Changes to a minibinder against terminase

The site on terminase posed a mixed chemical problem. A strand edge offered backbone hydrogen bonds, hydrophobic and aromatic side chains lay on either side of it, and largely basic loops bordered it. A binder had to cover the nonpolar surface while satisfying the polar groups around it.

Target sequence, possibly a single domain: MSQPSSPDYTPREYFRSYHARDKRWACIVAHRRAGKTVATVFDLLTCALGTKKANARYAYIAPYYSQAKAVAWDYLKRFSAPVAAKVIESELSVELFNGSRVRLFGADNPDALRGIYLDGVVLDEYGDQRPTVWGEIIRPLLTDRKGWATFIGTP

Starting minibinder, 88 residues: EEREATFNLPGDGDPDDDDNNFFILVELDDDDDDDPDEDPDGSTALIEYTNGDGDEKTIEVQLTGNRATVEIDESIYSLRVRLRRPKR

Predicted complex (target, then binder):
């Protein structure tokens, strides 16, 4: 599947080191204005496309829903456009042709996460999220699928 | 100048559990206007963590092209990453 030629992002270099990881958990520690949000959204899509799991589910979670929309929604739509079967603007969700879904959430409304399952998750600006949201709500969603997590922090 | 980030990491205390191994990527922020490879040397990252047995560990790594990666194959209860720019 071809990607558009874009001089403002080079996912192959970042993708090799980060995406080739064989660990369940990952931390990215980088200053603001790094491409870490873009890189992790791209990684979510790469995993969603490449998975052999049926009906796989992925999430990107920022401290606030409005923040997730402001920083990640346009990237998710743009990167998934060649492979998206459905885009649901009201849920900030994209379903891919293989049945995988990637959806954006805010940690400020964790009840939206209850009752789902996750094969992978990115927690952006994790230092601004309550640890109980991870430990009590998100971590259990990863258990049945043996899902992975990436935590993003700013030093 | 040093900067740090601290993470409360998921752990169940089982050192044989794959759930508690980590890939860590550190990226030092360069100015967007600069050549990405203008700060290729001298910067270091100190990875300090407490494993599932309560042992405190430290890993020091040099950044290459403003980045470094670290893999930890044991349970982690806490993680601190400190970034240090070279003094000139």
């Amino acid at each position: 599947m071809s990607q558009p030629s874009s001089p403002d992002y080079t996912p192959r270099e970042y993708f090799r080191s980060y995406h080739a990881r064989d660990k369940r958990w990952a931390c990215i520690v980088a200053h603001r204005r790094a491409g870490k949000t873009v890189a992790t959204v791209f990684d979510l899509l790469t995993c969603a496309l490449g998975t052999k799991k049926a009906n796989a589910r992925y999430a990107y979670i920022a401290p606030y829903y409005s923040q997730a929309k402001a920083v990640a929604w346009d990237y998710l739509k743009r990167f998934s456009a060649p492979v998206a079967a459905k885009v649901i603007e009201s849920e900030l969700s994209v379903e891919l042709f293989n049945g995988s879904r990637v959806r954006l959430f805010g940690a400020d409304n964790p009840d939206a996460l209850r009752g789902i399952y996750l094969d992978g998750v990115v927690l952006d600006e994790y230092g601004d999220q309550r640890p109980t949201v991870w430990g009590e709500i998100i971590r259990p969603l990863l258990t049945d699928r043996k899902g992975w997590a990436t935590f993003i922090g700013t030093p | 100048e040093e900067r740090e980030a601290t993470f409360n990491l998921p752990g169940d205390g089982d050192p044989d559990d794959d759930d508690n191994n980590f890939f860590i990527l550190v990226e030092l922020d360069d100015d967007d206007d600069d050549d990405p490879d203008e700060d290729p040397d001298g910067s270091t990252a100190l990875i300090e963590y407490t494993n599932g047995d309560g042992d405190e560990k430290t890993i020091e790594v040099q950044l290459t092209g403003n980045r470094a990666t670290v893999e930890i194959d044991e349970s982690i209860y806490s993680l601190r990453v400190r970034l240090r720019r070279p003094k000139r």

No experiments were involved; all structures and outcomes were computational predictions. At the start, the binder's second strand (Asn21 to Glu27) paired with the target strand from Trp25 to Val29, and binder Phe7 lay against the target's sheet. Each variant was built on the best design so far, the current lead, and compared with it.

Variant 1. R67I was predicted to be helpful and became the current lead. On the binder's fifth strand, arginine and isoleucine both packed against target Tyr14, but a compact nonpolar group may have suited the ring better than a long charged one. Binder Glu27 also gained hydrogen bonds to target His31, and binder Ala5 reached target Val29.

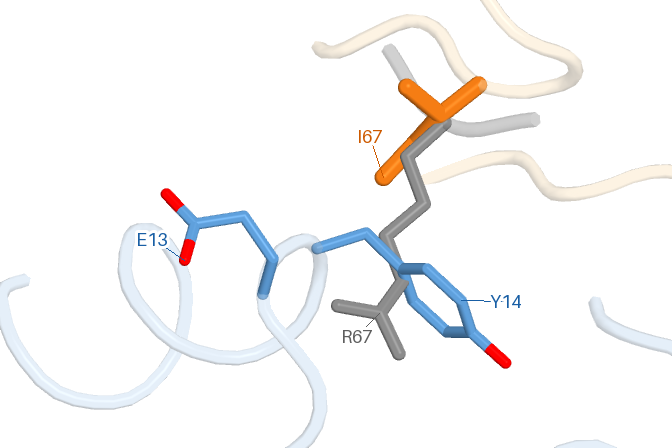
R67I near target Glu13 and Tyr14, with the old side chain gray, the new one orange and target residues blue. Here and below, any dashes link polar atoms that lie close in one sampled model; the text follows the consensus of the predictions, so the two can differ.

Variant 2. F7M/N21D ranked lower and was dropped. On the first strand, binder Phe7 had touched target Cys27, Val29, Tyr126, Phe151, Ile152 and Gly153; methionine kept only Cys27, Tyr126 and Phe151. Binder Asp21 preserved the backbone pairing with target Trp25. Reduced hydrophobic coverage was a plausible cause, though this variant did not separate the changes.

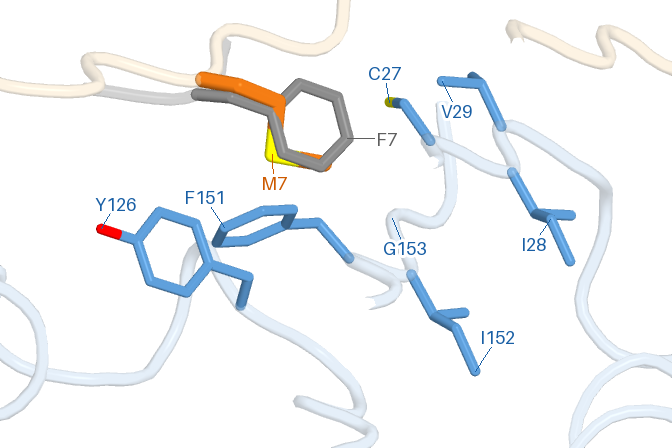
F7M with target Cys27, Val29, Tyr126 and Phe151.

Variant 3. E27I/I67V outperformed the current lead in silico, and both changes were carried forward. Binder Ile27 gave up the glutamate's side-chain hydrogen bonds to target His31 but paired with that residue's backbone and added packing on target Phe15. Binder Val67 stayed on target Tyr14. Both β-branched residues suit strands and nonpolar neighbors, and neither could be credited alone.

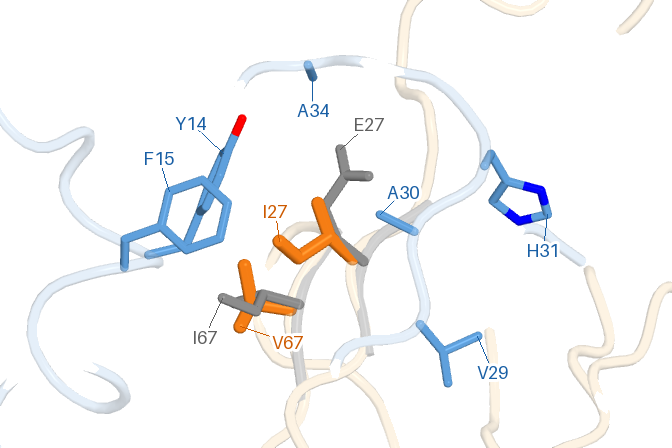
E27I/I67V with target Tyr14, Phe15, Ala30 and His31.

Variant 4. L25F ranked about level with the current lead and was not kept. Binder Leu25, in the pairing strand, had packed on target Phe15, and the ring also reached target Tyr14, Tyr18 and Ile28. However, backbone bonds to target Trp25 and His31 and a salt bridge to target Lys23 disappeared, perhaps offsetting the added packing.

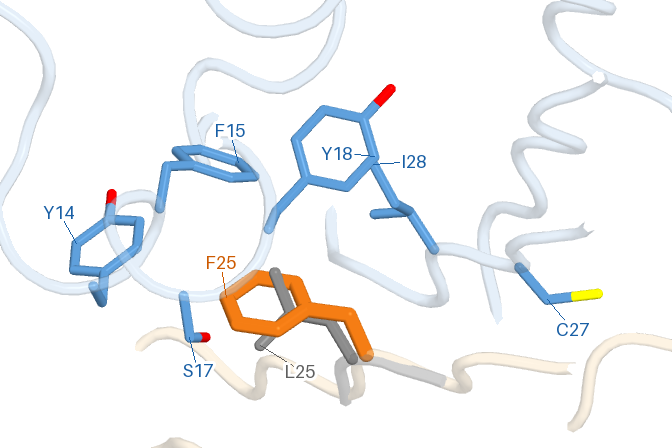
L25F with target Tyr14, Phe15, Tyr18 and Ile28.

Variant 5. R3E/D12T was expected to be a stronger binder and took over as the current lead. On the first strand, binder Glu3 hydrogen-bonded to target His31, whereas arginine had rested on target Pro155. In the following loop, binder Asp12 had only grazed target Arg139, while threonine packed on target Trp25. Binder Pro10 and Gly11 gained backbone hydrogen bonds to target Trp134 and Arg139, respectively, although binder Ile27 lost its bond to target His31. Either change, or the resettled loop, could have accounted for the gain.

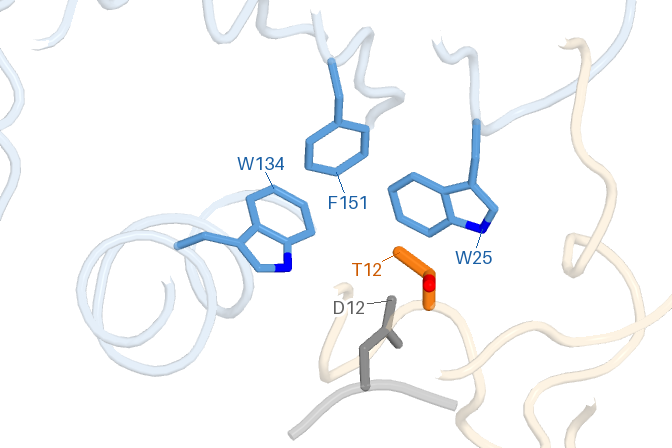
D12T with target Trp25, Trp134 and Phe151, the old binder superimposed on the new pose.

Variant 6. T12Y/F23V ranked worse and was set aside. Binder Tyr12 added contacts with target Trp134 and Arg139, but binder Pro10 lost its hydrogen bond to target Trp134. In the pairing strand, binder Val23 no longer reached target Ser17 and Tyr18 as phenylalanine had. Crowding in the loop or uncovering the target helix may have been responsible.

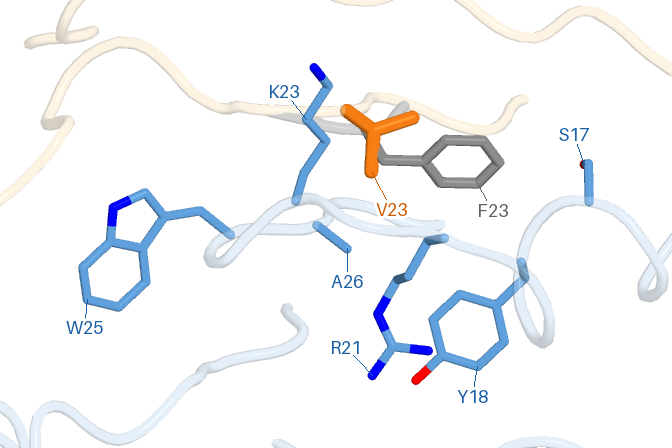
F23V with target Ser17, Tyr18, Arg21 and Ala26.

Variant 7. F23Y/L79R was predicted to be severely harmful and was rejected. Binder Tyr23 kept the ring's packing and added hydrogen bonds to target Ser17 and the Tyr18 backbone. On the sixth strand, binder Leu79 had packed on target Cys27, whereas arginine merely brushed target Phe151, and binder Phe7 lost contact with Phe151. A charge beside this hydrophobic patch seemed the likelier cause, but it was not tested alone.

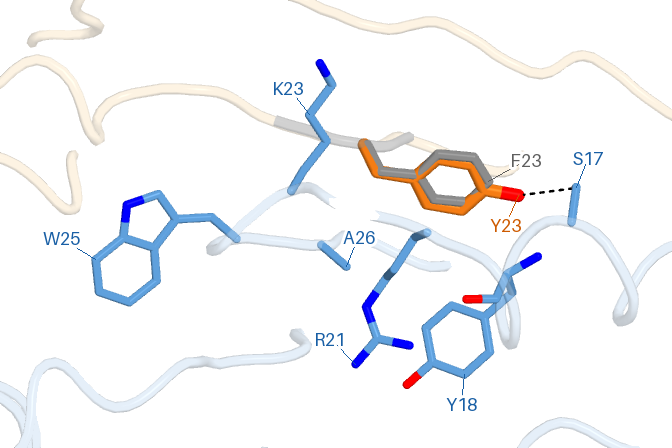
F23Y with target Ser17, Tyr18, Arg21 and Lys23.

Variant 8. D30E was predicted to be harmless, and the current lead stood. In a binder loop, aspartate had scarcely reached target Arg33, and the longer glutamate formed a salt bridge with target Arg12. Ion pairs at an interface's edge compete with water, which may explain the lack of gain.

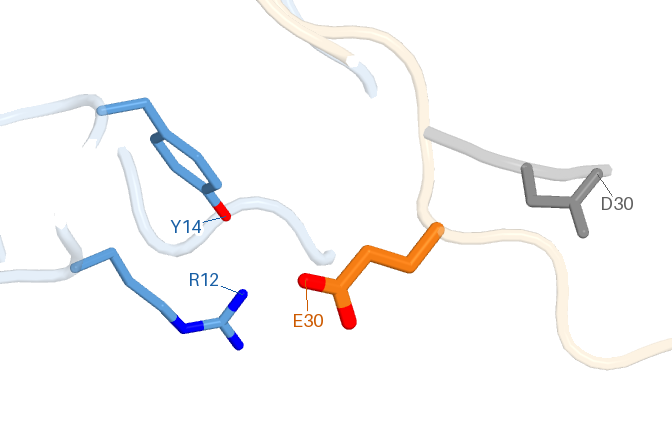
D30E with target Arg12 and Tyr14, the old binder superimposed on the new pose.

Variant 9. F7M underperformed in silico and was discarded. Binder Met7 retained most of the ring's partners but missed target Val29. Binder Asn8 and Pro10 also lost their backbone hydrogen bonds to target Tyr126 and Trp134. This isolated change suggested that the rigid ring both filled the patch and steadied the adjoining loop.

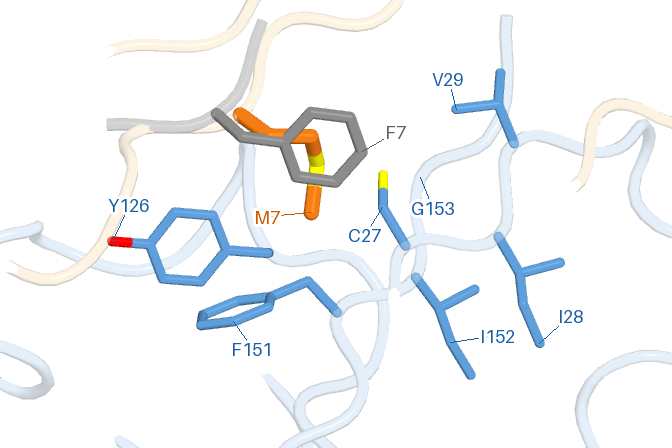
F7M with target Cys27, Val29, Ile152 and Gly153.

Variant 10. F7M/N21D, now made on the newer lead, was expected to be a weaker binder and was not adopted. Binder Met7 lost target Val29, Tyr126 and Phe151. Binder Asp21 gained a salt bridge to target Lys23, but this did not make up for what methionine had already been predicted to cost on its own.

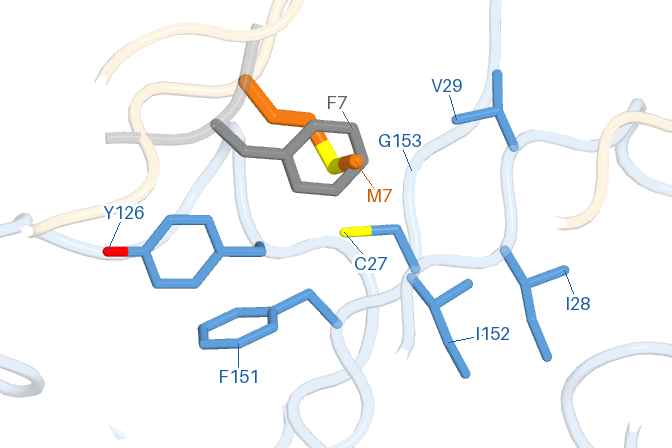
F7M with target Val29, Tyr126, Phe151 and Ile152.

Variant 11. L25M left the ranking essentially unchanged, so leucine remained. Binder Met25 traded target Ile28 for Tyr14 while keeping target Phe15 and the strand pairing. The position apparently accepted several hydrophobic shapes.

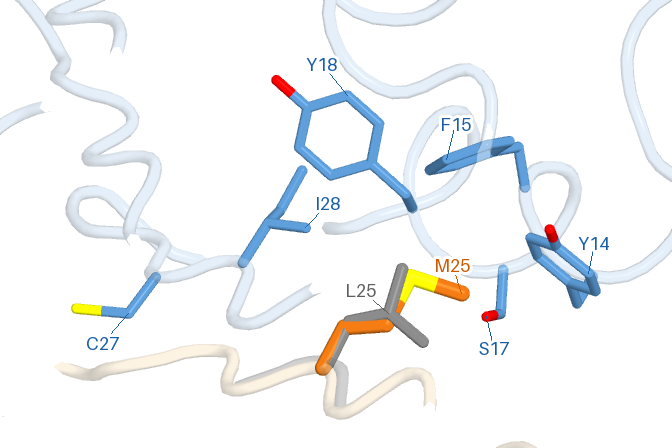
L25M with target Tyr14, Phe15 and Ile28.

Variant 12. P10T/D73E ranked neither higher nor lower and was not retained. Binder Thr10 lost the proline's packing and backbone hydrogen bond with target Trp134, while binder Glu73 kept the aspartate's salt bridge to target Lys23. Binder Thr12 newly touched target Phe151, which may have compensated.

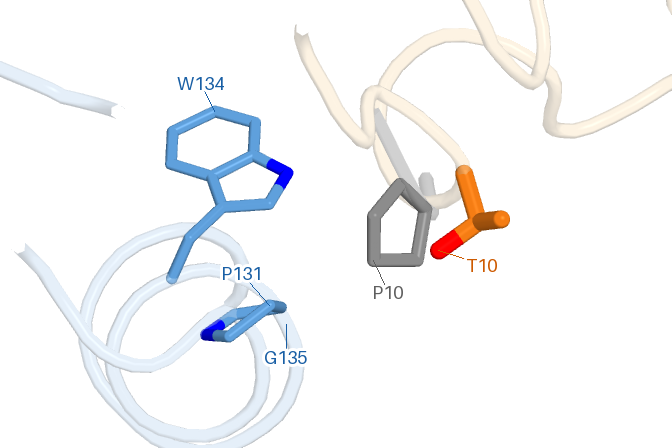
P10T with target Pro131, Trp134 and Gly135.

Variant 13. G11Y/I24V was predicted to be harmful and was dropped. Binder Tyr11 lost the glycine's backbone hydrogen bond to target Arg139 and only skimmed target Trp134. At binder position 24, both side chains made marginal contact with target Cys27. Hydrogen bonds from binder Glu3 and Asn8 also vanished. The loop may have needed glycine's flexibility, though valine's share was unresolved.

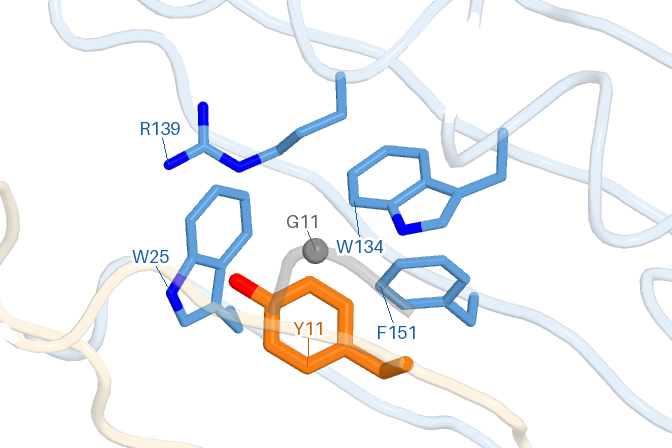
G11Y with target Trp25, Trp134 and Arg139, the old binder superimposed on the new pose.

Variant 14. E4P ranked lower, leaving the current lead in place. Binder Glu4 had hardly touched target Pro155, and proline had no stable target contact. Proline lacks a backbone NH and may have distorted the first strand, consistent with the lost hydrogen bond between binder Glu3 and target His31.

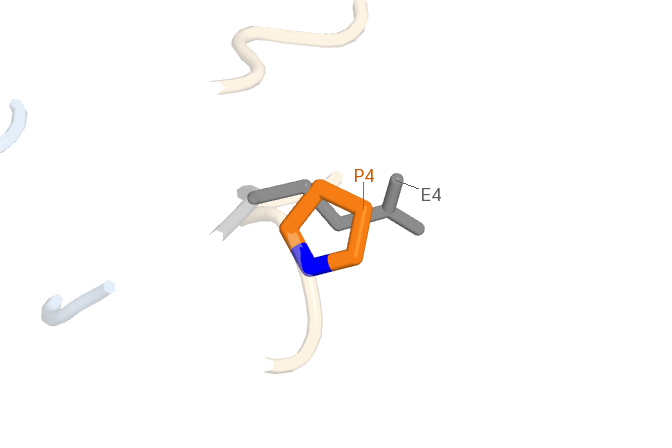
E4P, with no target residue close enough to be drawn.

Variant 15. T12I/E71D performed about as well as the current lead in silico and was not carried forward. Binder Ile12 extended its packing from target Trp25 to Trp134 and Phe151. On the fifth strand, binder Asp71 escaped the glutamate's like-charge approach to target Asp22 but lost the salt bridge to target Lys23. These effects may have been small or may have cancelled.

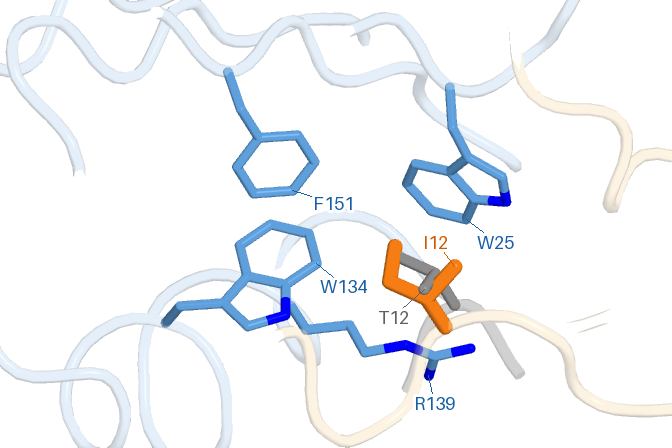
T12I with target Trp25, Trp134 and Phe151.

Variant 16. F7Y/E71D underperformed in silico and was rejected. Binder Tyr7 hydrogen-bonded to the backbone of target Gly153 but lost target Phe151 and Ile152. Binder Asp71 again lacked the salt bridge. Since E71D had been tolerated alongside T12I, a hydroxyl in the nonpolar patch was the more likely problem.

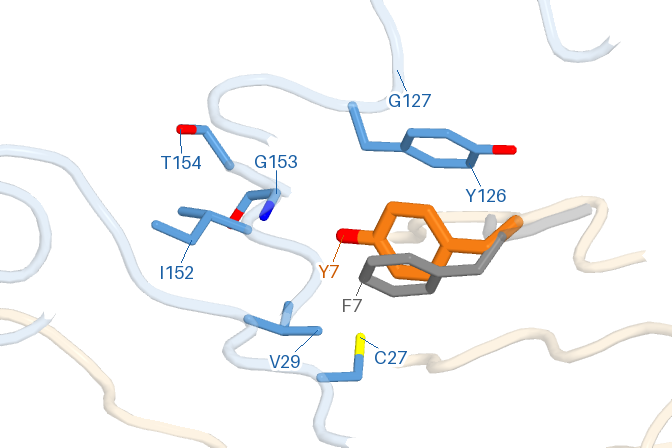
F7Y with target Val29, Tyr126, Ile152 and Gly153.

Variant 17. L28S was predicted to be neutral and was not kept. Just beyond the pairing strand, binder Leu28 had lightly touched target His31, and serine made a backbone hydrogen bond to it. Binder Leu83 lost its packing on target Pro155, possibly making an even trade.

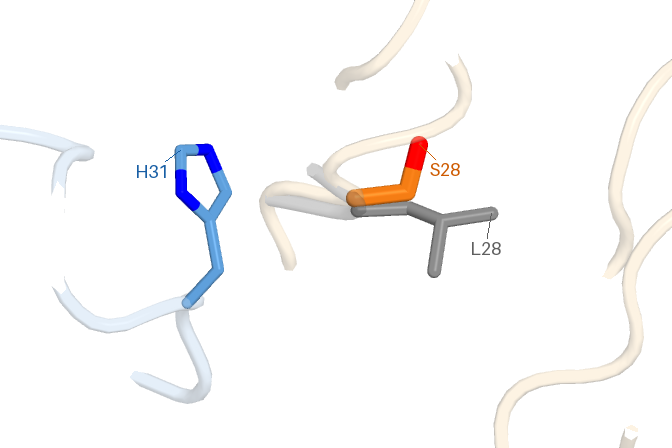
L28S with target His31.

Variant 18. F22T ranked about the same, and the current lead was retained. Binder Thr22 still packed on target Trp25 but no longer on target Cys27. The ring seemed dispensable here, perhaps because binder Phe7 and Leu79 also contacted that cysteine.

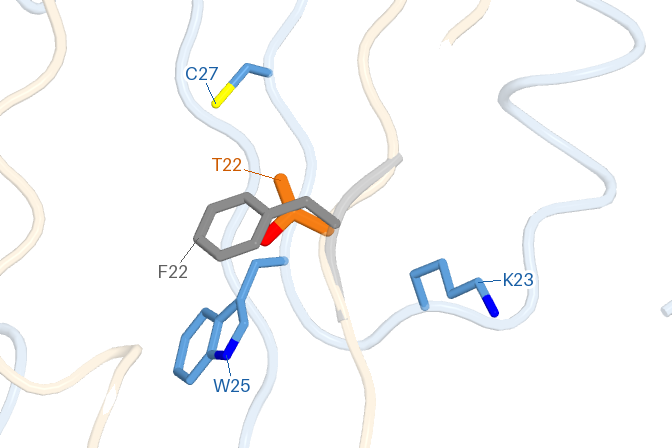
F22T with target Lys23, Trp25 and Cys27.

The best design was variant 5, which carried R3E/D12T/E27I/R67V relative to the start. It ranked far higher than the starting design, and its interface was predicted with confidence.

Final sequence: EEEEATFNLPGTGDPDDDDNNFFILVILDDDDDDDPDEDPDGSTALIEYTNGDGDEKTIEVQLTGNVATVEIDESIYSLRVRLRRPKR

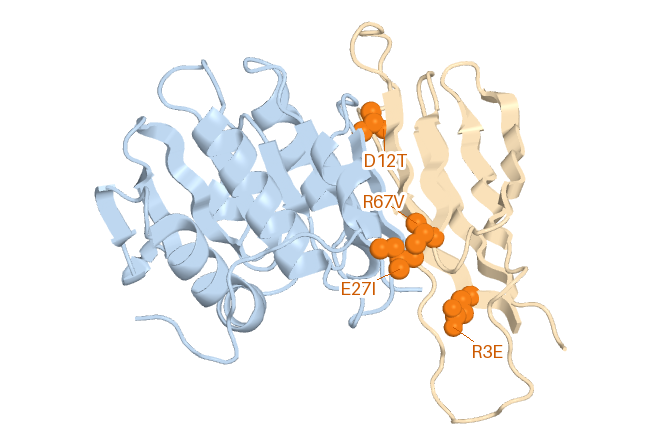
The final complex, with the target pale blue, the binder pale orange and side chains that differ from the start as orange spheres.

The predictions favored a binder that paired its backbone, at positions 21, 23, 25 and 27, with the target strand from Trp25 to Val29 and placed hydrophobic side chains on both faces. On one face, they preferred phenylalanine at binder position 7, supported by Leu79 and Val81, over the patch around target Cys27, Val29 and Phe151. On the other, the best design set binder Phe23 against target Tyr18, a hydrophobic residue at 25 against target Phe15, and β-branched nonpolar residues at 27 and 67 against target Tyr14.

Around this core, the predictions favored binder Glu3 near target His31 together with Thr12 on target Trp25, in a loop that retained Gly11. Acidic binder residues complemented the target's basic rim, but an extra salt bridge brought no predicted gain. Binder positions 22, 25, 28 and 30 tolerated the changes tried. The clearest things to avoid were methionine at 7 and proline at 4. Tyrosine at 7 or 11, valine at 23 and arginine at 79 were also suspect, although each was tested only with a second change.